# Designing a minibinder against a DUF4186 family protein

The target is a DUF4186 family protein from the Terrabacteria group.

Target sequence: MERIRQHAEDFISKREAPAYIANDGKQTPMRGHPVFIAQHATATCCRECIRKWHKMQPGKELSQVQQEYLVDVIMTWIQKEMERH

Starting binder sequence: MENVDYRNLTKEQAVDLLEILIEEAARGGESVGDRLELIAVLIEVAAKNSGVSVSELAKDVVERMNEKISEEPYSEEQLRVLNEYLDVVRALM

Here is the predicted structure of the unmutated complex.
Amino acid sequence: MERIRQHAEDFISKREAPAYIANDGKQTPMRGHPVFIAQHATATCCRECIRKWHKMQPGKELSQVQQEYLVDVIMTWIQKEMERH
Amino acid sequence: MENVDYRNLTKEQAVDLLEILIEEAARGGESVGDRLELIAVLIEVAAKNSGVSVSELAKDVVERMNEKISEEPYSEEQLRVLNEYLDVVRALM
């Protein structure tokens, strides 16, 4: 869980946080890493999904508080998914 | 939507946020399959951040949505979507 959280933090800070993303909607792979799967399930996979479902303004770099919140959502989904076994 | 400190919500802010999301999904005709689990996750996160139990927050969300359903017009399809979301929330009570 700690390593997965660090990956989620890294992916959010590098791939979602920037104020402008040239290919928004395509920056999160559909498969591979467990965090990518979680991002699609929690609508944290692109800035338009983040705007719609988490009410965070596009066109502005995500604050540290916003990034931490999105990571918490991702990690909560992953934990619930593991418990469904 | 105002600049909300998502890490320091009041219970009322958490209920307001969840109401907005559920209603927008129902009125927007969104597929509910992939987003039902998201609502459950958001309730857990919001309960943590507002300092109340998941059960208490879920109960308040159901109560708010039932009031809204009784006060506002919804189509049959919108009501079907609302009830699917509310079933998820009720399971958390």

All structures and binding effects described here come from computational prediction, and none from laboratory measurement.

## The second helix and the target's hydrophobic face

What does E2D+L38V+L82A do to affinity for the target? The prediction is that it lowers it. In the binder's second helix, Val38 still meets the target's Thr42 and Trp53, but a shorter side chain may fill that space less well. Binder Asp2 only grazes the target and position 82 makes no lasting contact, though neither mutation can be cleared of blame.

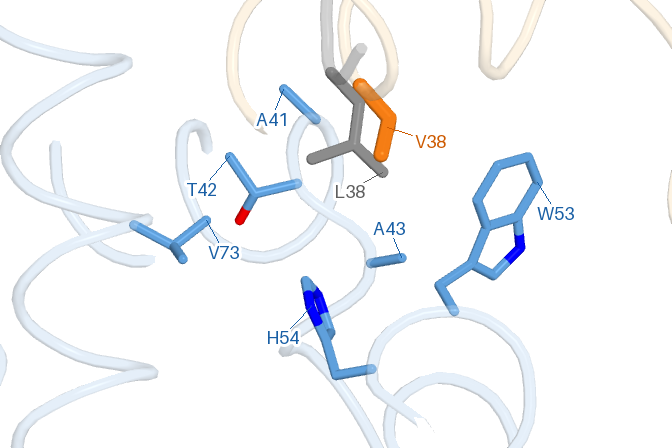
L38V, with the old side chain in gray, the new one in orange and target residues, including Thr42 and Trp53, in blue. Each close-up shows one of several predicted models, with close polar atoms joined by dashes; the description keeps to bonds found in a majority of the models.

Suppose you are choosing what to order: does L21Q+V45L+N49M bind better or worse than the starting design? Neither; it is predicted to be about the same. Binder Gln21 loses most of leucine's contact with the target's Trp53, while Met49 settles against the target's Tyr69 and Leu45 trades the target's Thr76 for Asp72. Gains and losses may cancel, and the starting sequence remains the working design.

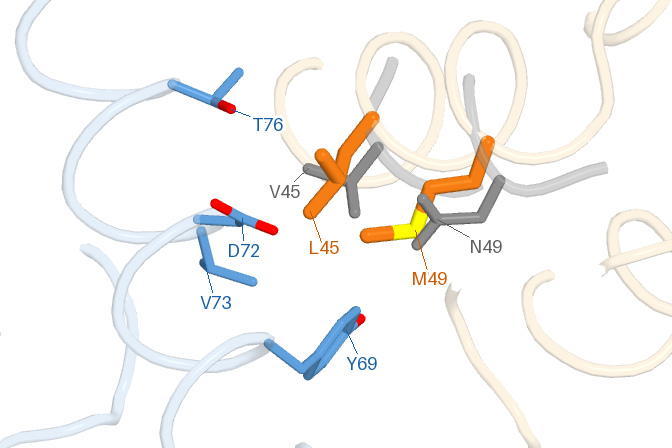
V45L and N49M beside the target's Tyr69, Asp72, Val73 and Thr76.

Is L38A+Y74F likely to hurt the interaction? Yes, severely, according to the model, which finds no reliable bound arrangement. Binder Tyr74 has no stable contact to lose, so suspicion falls on stripping Leu38 down to a methyl group.

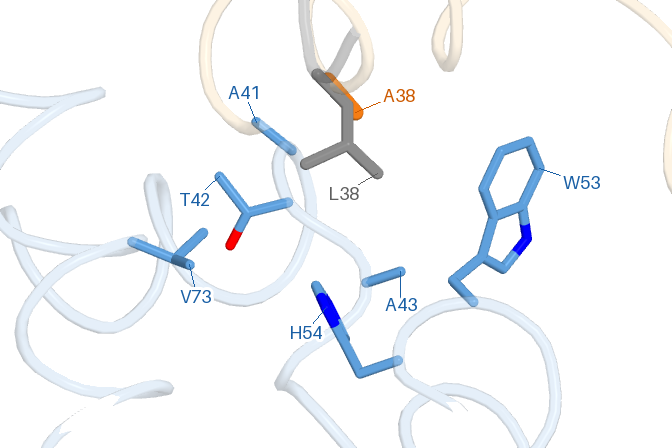
L38A near the target's Thr42, Trp53 and His54.

Is Y6E+L38F a tighter or a looser binder? Much looser in the prediction, again without a trustworthy complex. Tyr6, in the binder's opening loop, normally rests against the target's Met56 and Tyr69 and hydrogen-bonds to the His54 backbone. Losing that ring could be costly, as could crowding position 38, and this candidate cannot separate the two.

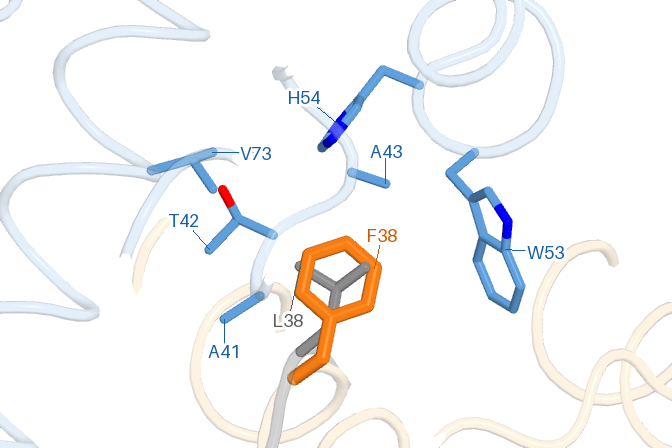
L38F near the target's Thr42, Trp53 and His54.

Is A46L stronger or weaker than the working design? It is predicted to be far stronger. Alanine at this second-helix position makes no lasting contact, whereas leucine reaches the target's Tyr69. Binder Arg7 now meets that ring too, and Tyr6 adds a hydrogen bond to the target's Lys55 backbone. Covering an aromatic surface with a nonpolar side chain plausibly explains the gain. A46L enters the working design.

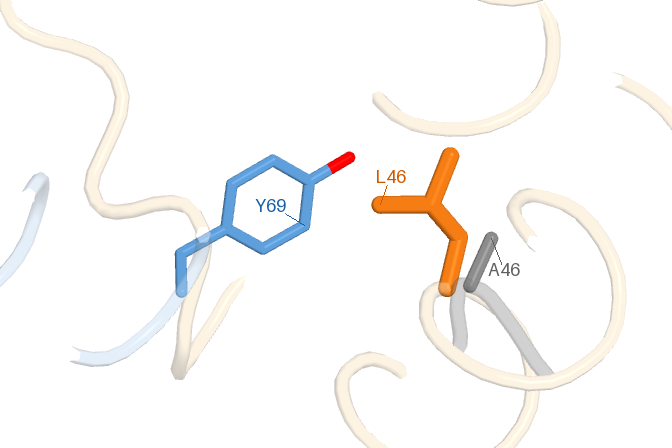
A46L beside the target's Tyr69.

What happens to affinity with I20D+E37W+Y85V? Computed affinity falls. Binder Glu37 hydrogen-bonds to the target's Trp77 and forms a salt bridge with Arg84; tryptophan lies against both but offers no negative charge. Asp20 gains contact with the target's Lys55, while Val85 gives up a faint touch on Trp53. Binder Tyr6 also loses its hydrogen bonds to the target's backbone, so several causes are possible.

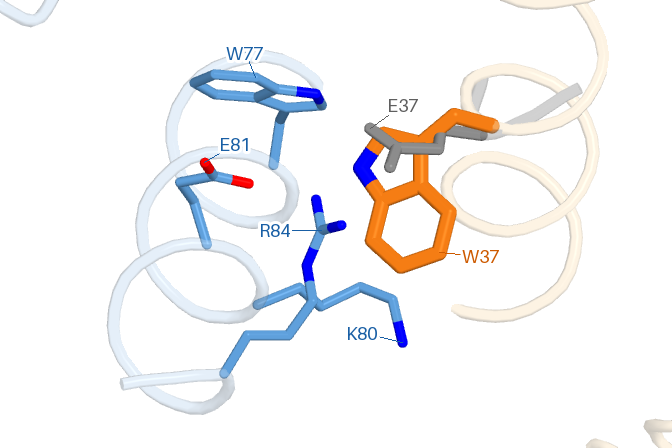
E37W among the target's Trp77, Lys80, Glu81 and Arg84.

Would L38V on its own be a better or a worse order? Much worse, by prediction. Valine keeps the same target partners, Thr42 and Trp53, so the contacts alone do not explain the drop. With the mutation isolated, we can infer that leucine's reach and shape matter; valine also favors a helix less.

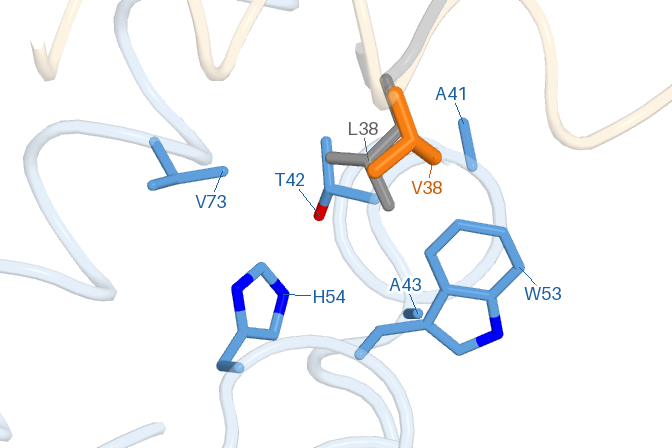
L38V amid the target's Thr42, Trp53, His54 and Val73.

## The opening loop, the first helix and the charged rim

Should we expect R7L+I20E to harm the interaction? No, it is predicted to help. Binder Leu7 gives up arginine's salt bridges to the target's Glu68 and Asp72 but stays against Val65, Glu68 and Tyr69, and it removes a positive charge near the target's Arg5. In the first helix, Glu20 makes fuller contact with the target's Lys55, whose charge it complements. Either mutation could be responsible, and both join the working design.

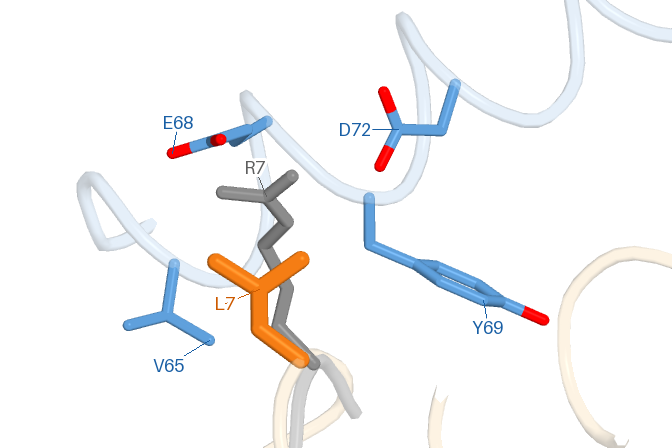
R7L beside the target's Val65, Glu68, Tyr69 and Asp72.

Does E37T+L38K+L42A hold the target more tightly or more loosely? Far more loosely, the model suggests, and no dependable complex emerges. The binder loses the acid that pairs with the target's Arg84, puts a charge where Leu38 meets Thr42 and His54, and shortens the leucine touching His54 and Val73. Any of these could undermine the second helix's fit.

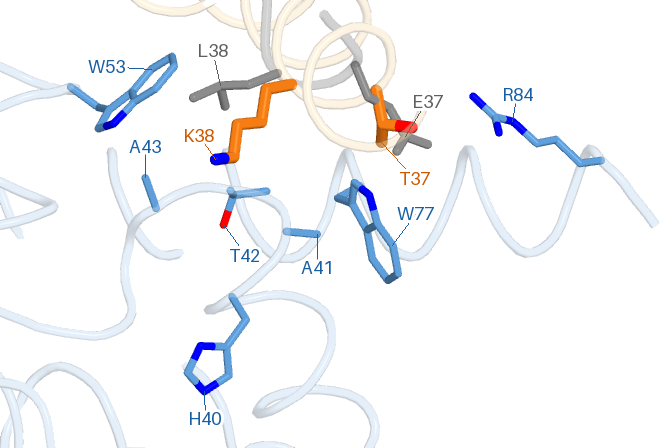
L38K and E37T near the target's Thr42, Trp53, Trp77 and Arg84.

Is E2K+E37N+L46E the stronger or the weaker binder? The computed answer is much weaker. Binder Asn37 loses the salt bridge to the target's Arg84 and only brushes Trp77, and Lys2 makes no lasting contact. Glu46 hydrogen-bonds to the target's Tyr69, but that may be a poor exchange for leucine's nonpolar cover, since shielding a charge from water is costly.

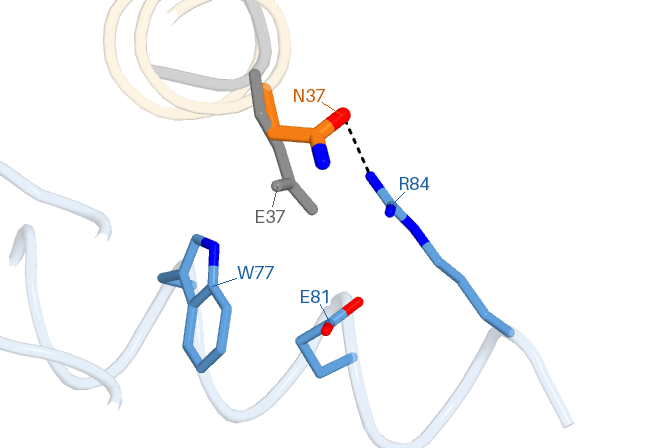
E37N near the target's Trp77, Glu81 and Arg84.

How does Y6R+L38A change affinity? Predicted affinity drops sharply. Binder Arg6 keeps tyrosine's contacts with the target's Met56 and Tyr69 and hydrogen-bonds to the His54 backbone, though it loses Gln66. Ala38 touches the target's Trp53 but no longer Thr42 or His54. Given what valine does there, the shortened position 38 is the likelier cause.

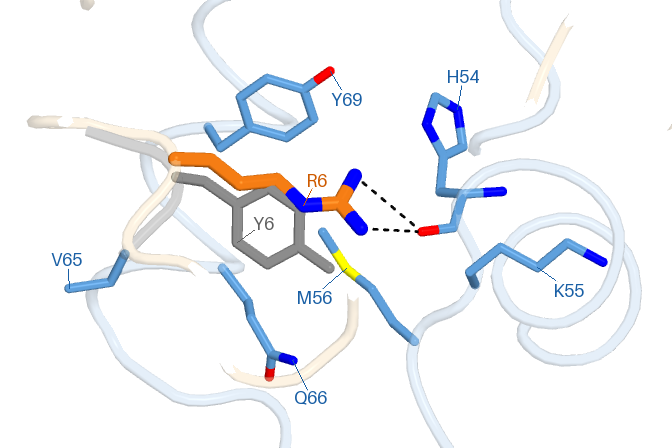
Y6R among the target's His54, Met56, Gln66 and Tyr69.

If you ordered E2D+E24D+E37A, should you expect better or worse binding? Worse, going by the prediction. Binder Asp24, in the first helix, preserves the salt bridge to the target's Lys55 but loses glutamate's contacts with Lys52 and Trp53. Ala37 lets go of the target's Trp77 and Arg84, while Asp2 changes little. Reduced reach at 24 and lost charge at 37 may both contribute.

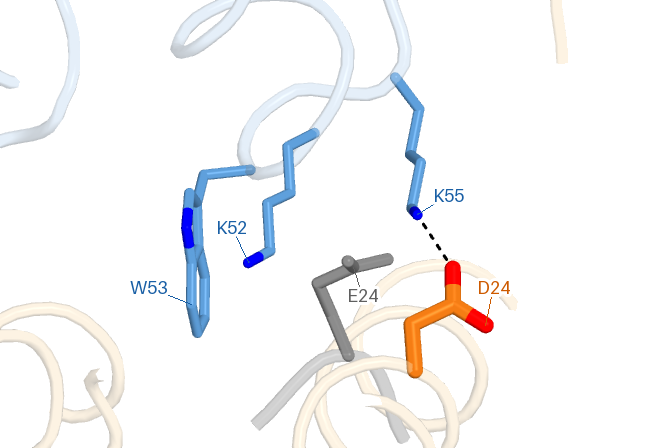
E24D beside the target's Lys52, Trp53 and Lys55.

## Around the target's Trp53 and Lys55

Is R35L+L38F likely to damage the interaction? Yes, the model expects it to. Binder Leu35 stays against the target's Trp53 but cannot make arginine's hydrogen bonds to the backbone of His40 and Ala41. Phe38 extends its contacts to the target's Ala43 and Trp53, while binder Leu42 loses His54. Touching more residues need not mean fitting better, although the ring's own effect is not isolated.

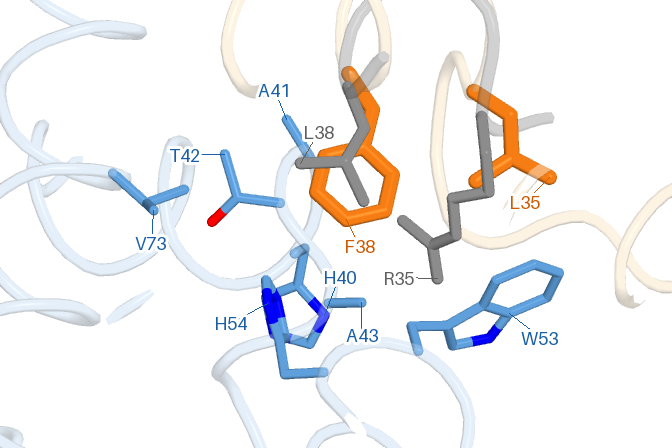
L38F and R35L near the target's His40, Ala41, Thr42, Trp53 and His54.

Compared with the working design, is A25W tighter or looser? Neither; predicted affinity is about level. Tryptophan in the binder's first helix keeps alanine's contact with the target's Trp53 and adds a hydrogen bond to its backbone. However, binder Leu21 and Glu24 both lose Trp53, so the large ring may simply replace what its neighbors supplied. The working design is unchanged.

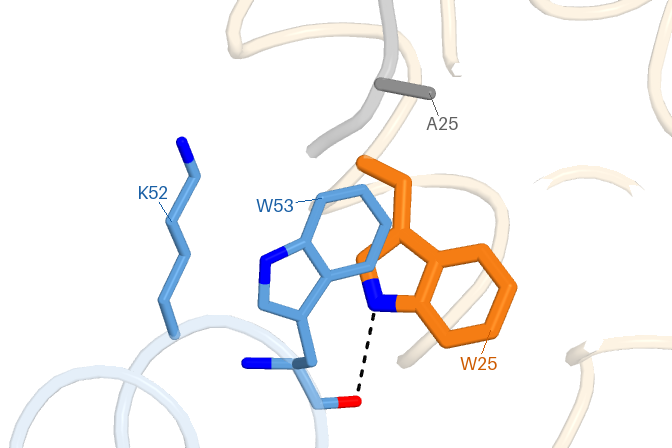
A25W beside the target's Lys52 and Trp53.

Does E2M+R35K+V41T come out stronger or weaker? Stronger, as modelled. Binder Met2 lies against the target's Lys55 and forms a backbone-to-backbone hydrogen bond with it, while Met1 gains the target's Arg51, Met56 and Gln57. Lys35 keeps the target's Trp53 without arginine's hydrogen bonds, which therefore seem dispensable here. Thr41, similar in shape to valine, retains the target's Val73, Thr76 and Trp77 but not Lys80. A better-anchored N-terminus is a plausible explanation, though no mutation is tested alone. All three pass into the working design.

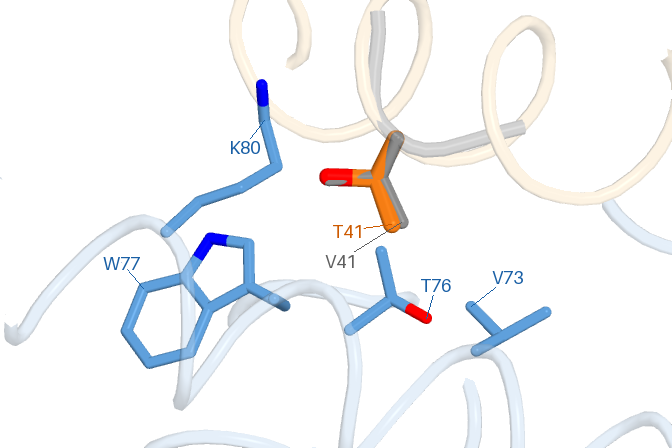
V41T against the target's Val73, Thr76, Trp77 and Lys80.

## Along the target's Tyr69 to Lys80 helix

What does L42T do to affinity? It lowers the predicted affinity greatly. Binder Leu42 rests on the target's Val73, whereas the shorter, more polar threonine loses that contact and just skims Tyr69. Binder Met1 also loses several target contacts. This single mutation suggests that position 42 needs nonpolar bulk.

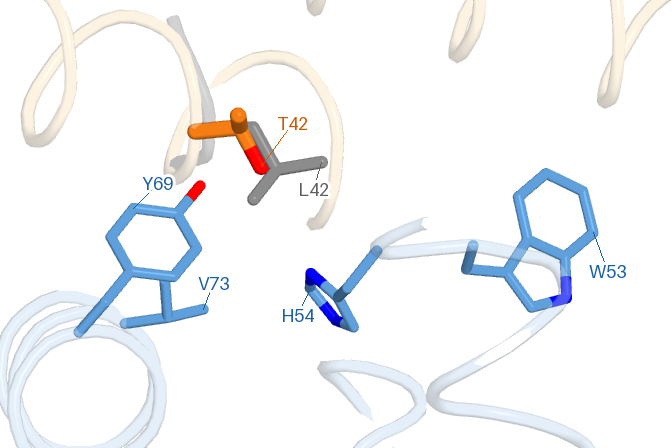
L42T near the target's Trp53, His54, Tyr69 and Val73.

Would an order for L7V+E37P+Y85D get you better or worse binding? The prediction is far worse. Binder Val7 keeps the target's Glu68 but loses Val65 and Tyr69. Pro37 drops the salt bridge to the target's Arg84 and may distort the second helix. In the fourth helix, Asp85 lacks the contact that tyrosine now makes with the target's Trp53. The blame cannot be divided among them.

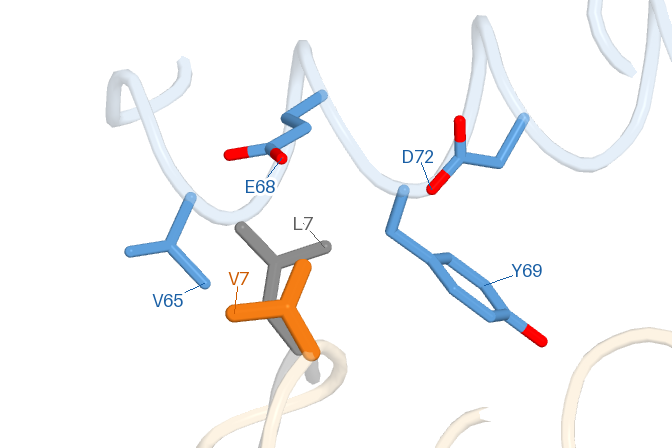
L7V beside the target's Val65, Glu68, Tyr69 and Asp72.

Might T41H+L46H+Y85F hurt the interaction? Yes, heavily in the model, which cannot place the binder with confidence. Polar histidine rings replace the binder's compact threonine, next to the target's Val73, Thr76 and Trp77, and its leucine on Tyr69. They look more disruptive than removing a hydroxyl at binder position 85, but that is an inference without new contacts to inspect.

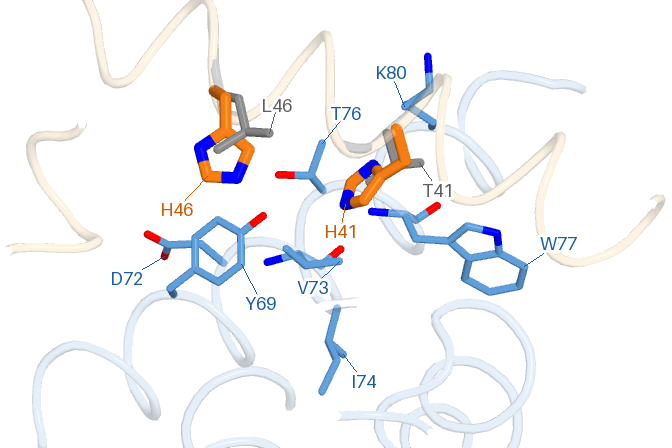
T41H and L46H, laid onto the earlier design's pose, near the target's Tyr69, Val73, Thr76 and Trp77.

Is A25G+E44D+Y85S tighter or looser than the working design? It is computed to be looser. Binder Asp44 keeps the salt bridge to the target's Lys80 but loses Thr76. Gly25 retains only a trace of contact with the target's Trp53, and Ser85 has none that lasts. Each side chain shrinks, so thinner packing is a reasonable explanation, and glycine may also loosen the first helix.

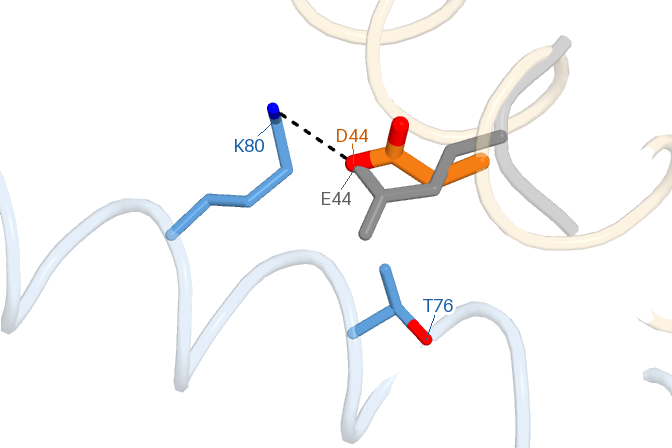
E44D beside the target's Thr76 and Lys80.

## What the target asks of a binder

The best design carries E2M+R7L+I20E+R35K+V41T+A46L and is predicted to bind far better than the start, with a confidently modelled interface.

Final binder sequence: MMNVDYLNLTKEQAVDLLEELIEEAARGGESVGDKLELIATLIEVLAKNSGVSVSELAKDVVERMNEKISEEPYSEEQLRVLNEYLDVVRALM

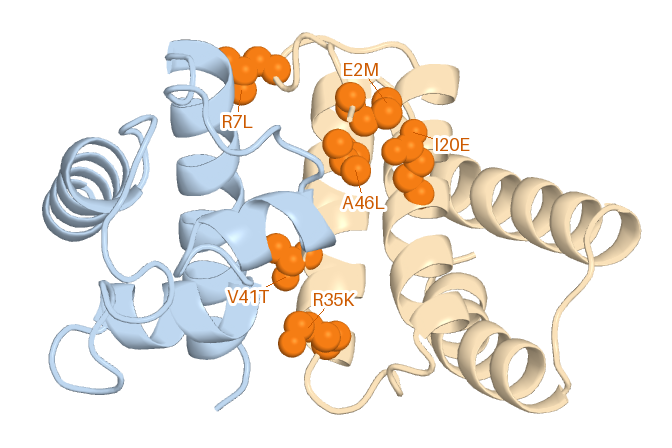
The whole final complex, with the target in pale blue, the binder in pale orange and side chains that differ from the start as orange spheres.

The predictions favor a largely nonpolar face on the binder's second helix: Leu38 against the target's Thr42 and Trp53, Leu42 against Val73, and Leu46 against Tyr69. Single mutations support each of these leucines. Beside them, binder position 41 appears to suit compact valine or threonine, and Val45 spans the target's Tyr69, Val73 and Thr76.

Evidence for the surroundings comes mostly from combined mutations and is less certain. In the binder's opening loop, the predictions favor Met2 at the target's Lys55, and Tyr6 and Leu7 around Tyr69. Binder Leu21, Ala25, Lys35 and Tyr85 surround the target's Trp53. At the rim, long acidic side chains meet the target's positive charges: Glu20 and Glu24 at Lys55, Glu37 at Arg84 and Glu44 at Lys80.

The modelled results argue against shrinking or enlarging binder Leu38, shortening Leu42, or putting charges or polar rings at the core leucines. Replacing Tyr6 or Glu37, or shortening the rim glutamates, also accompanies weaker predicted binding. What the predictions favor most clearly is well-fitted nonpolar contact at the center of the interface.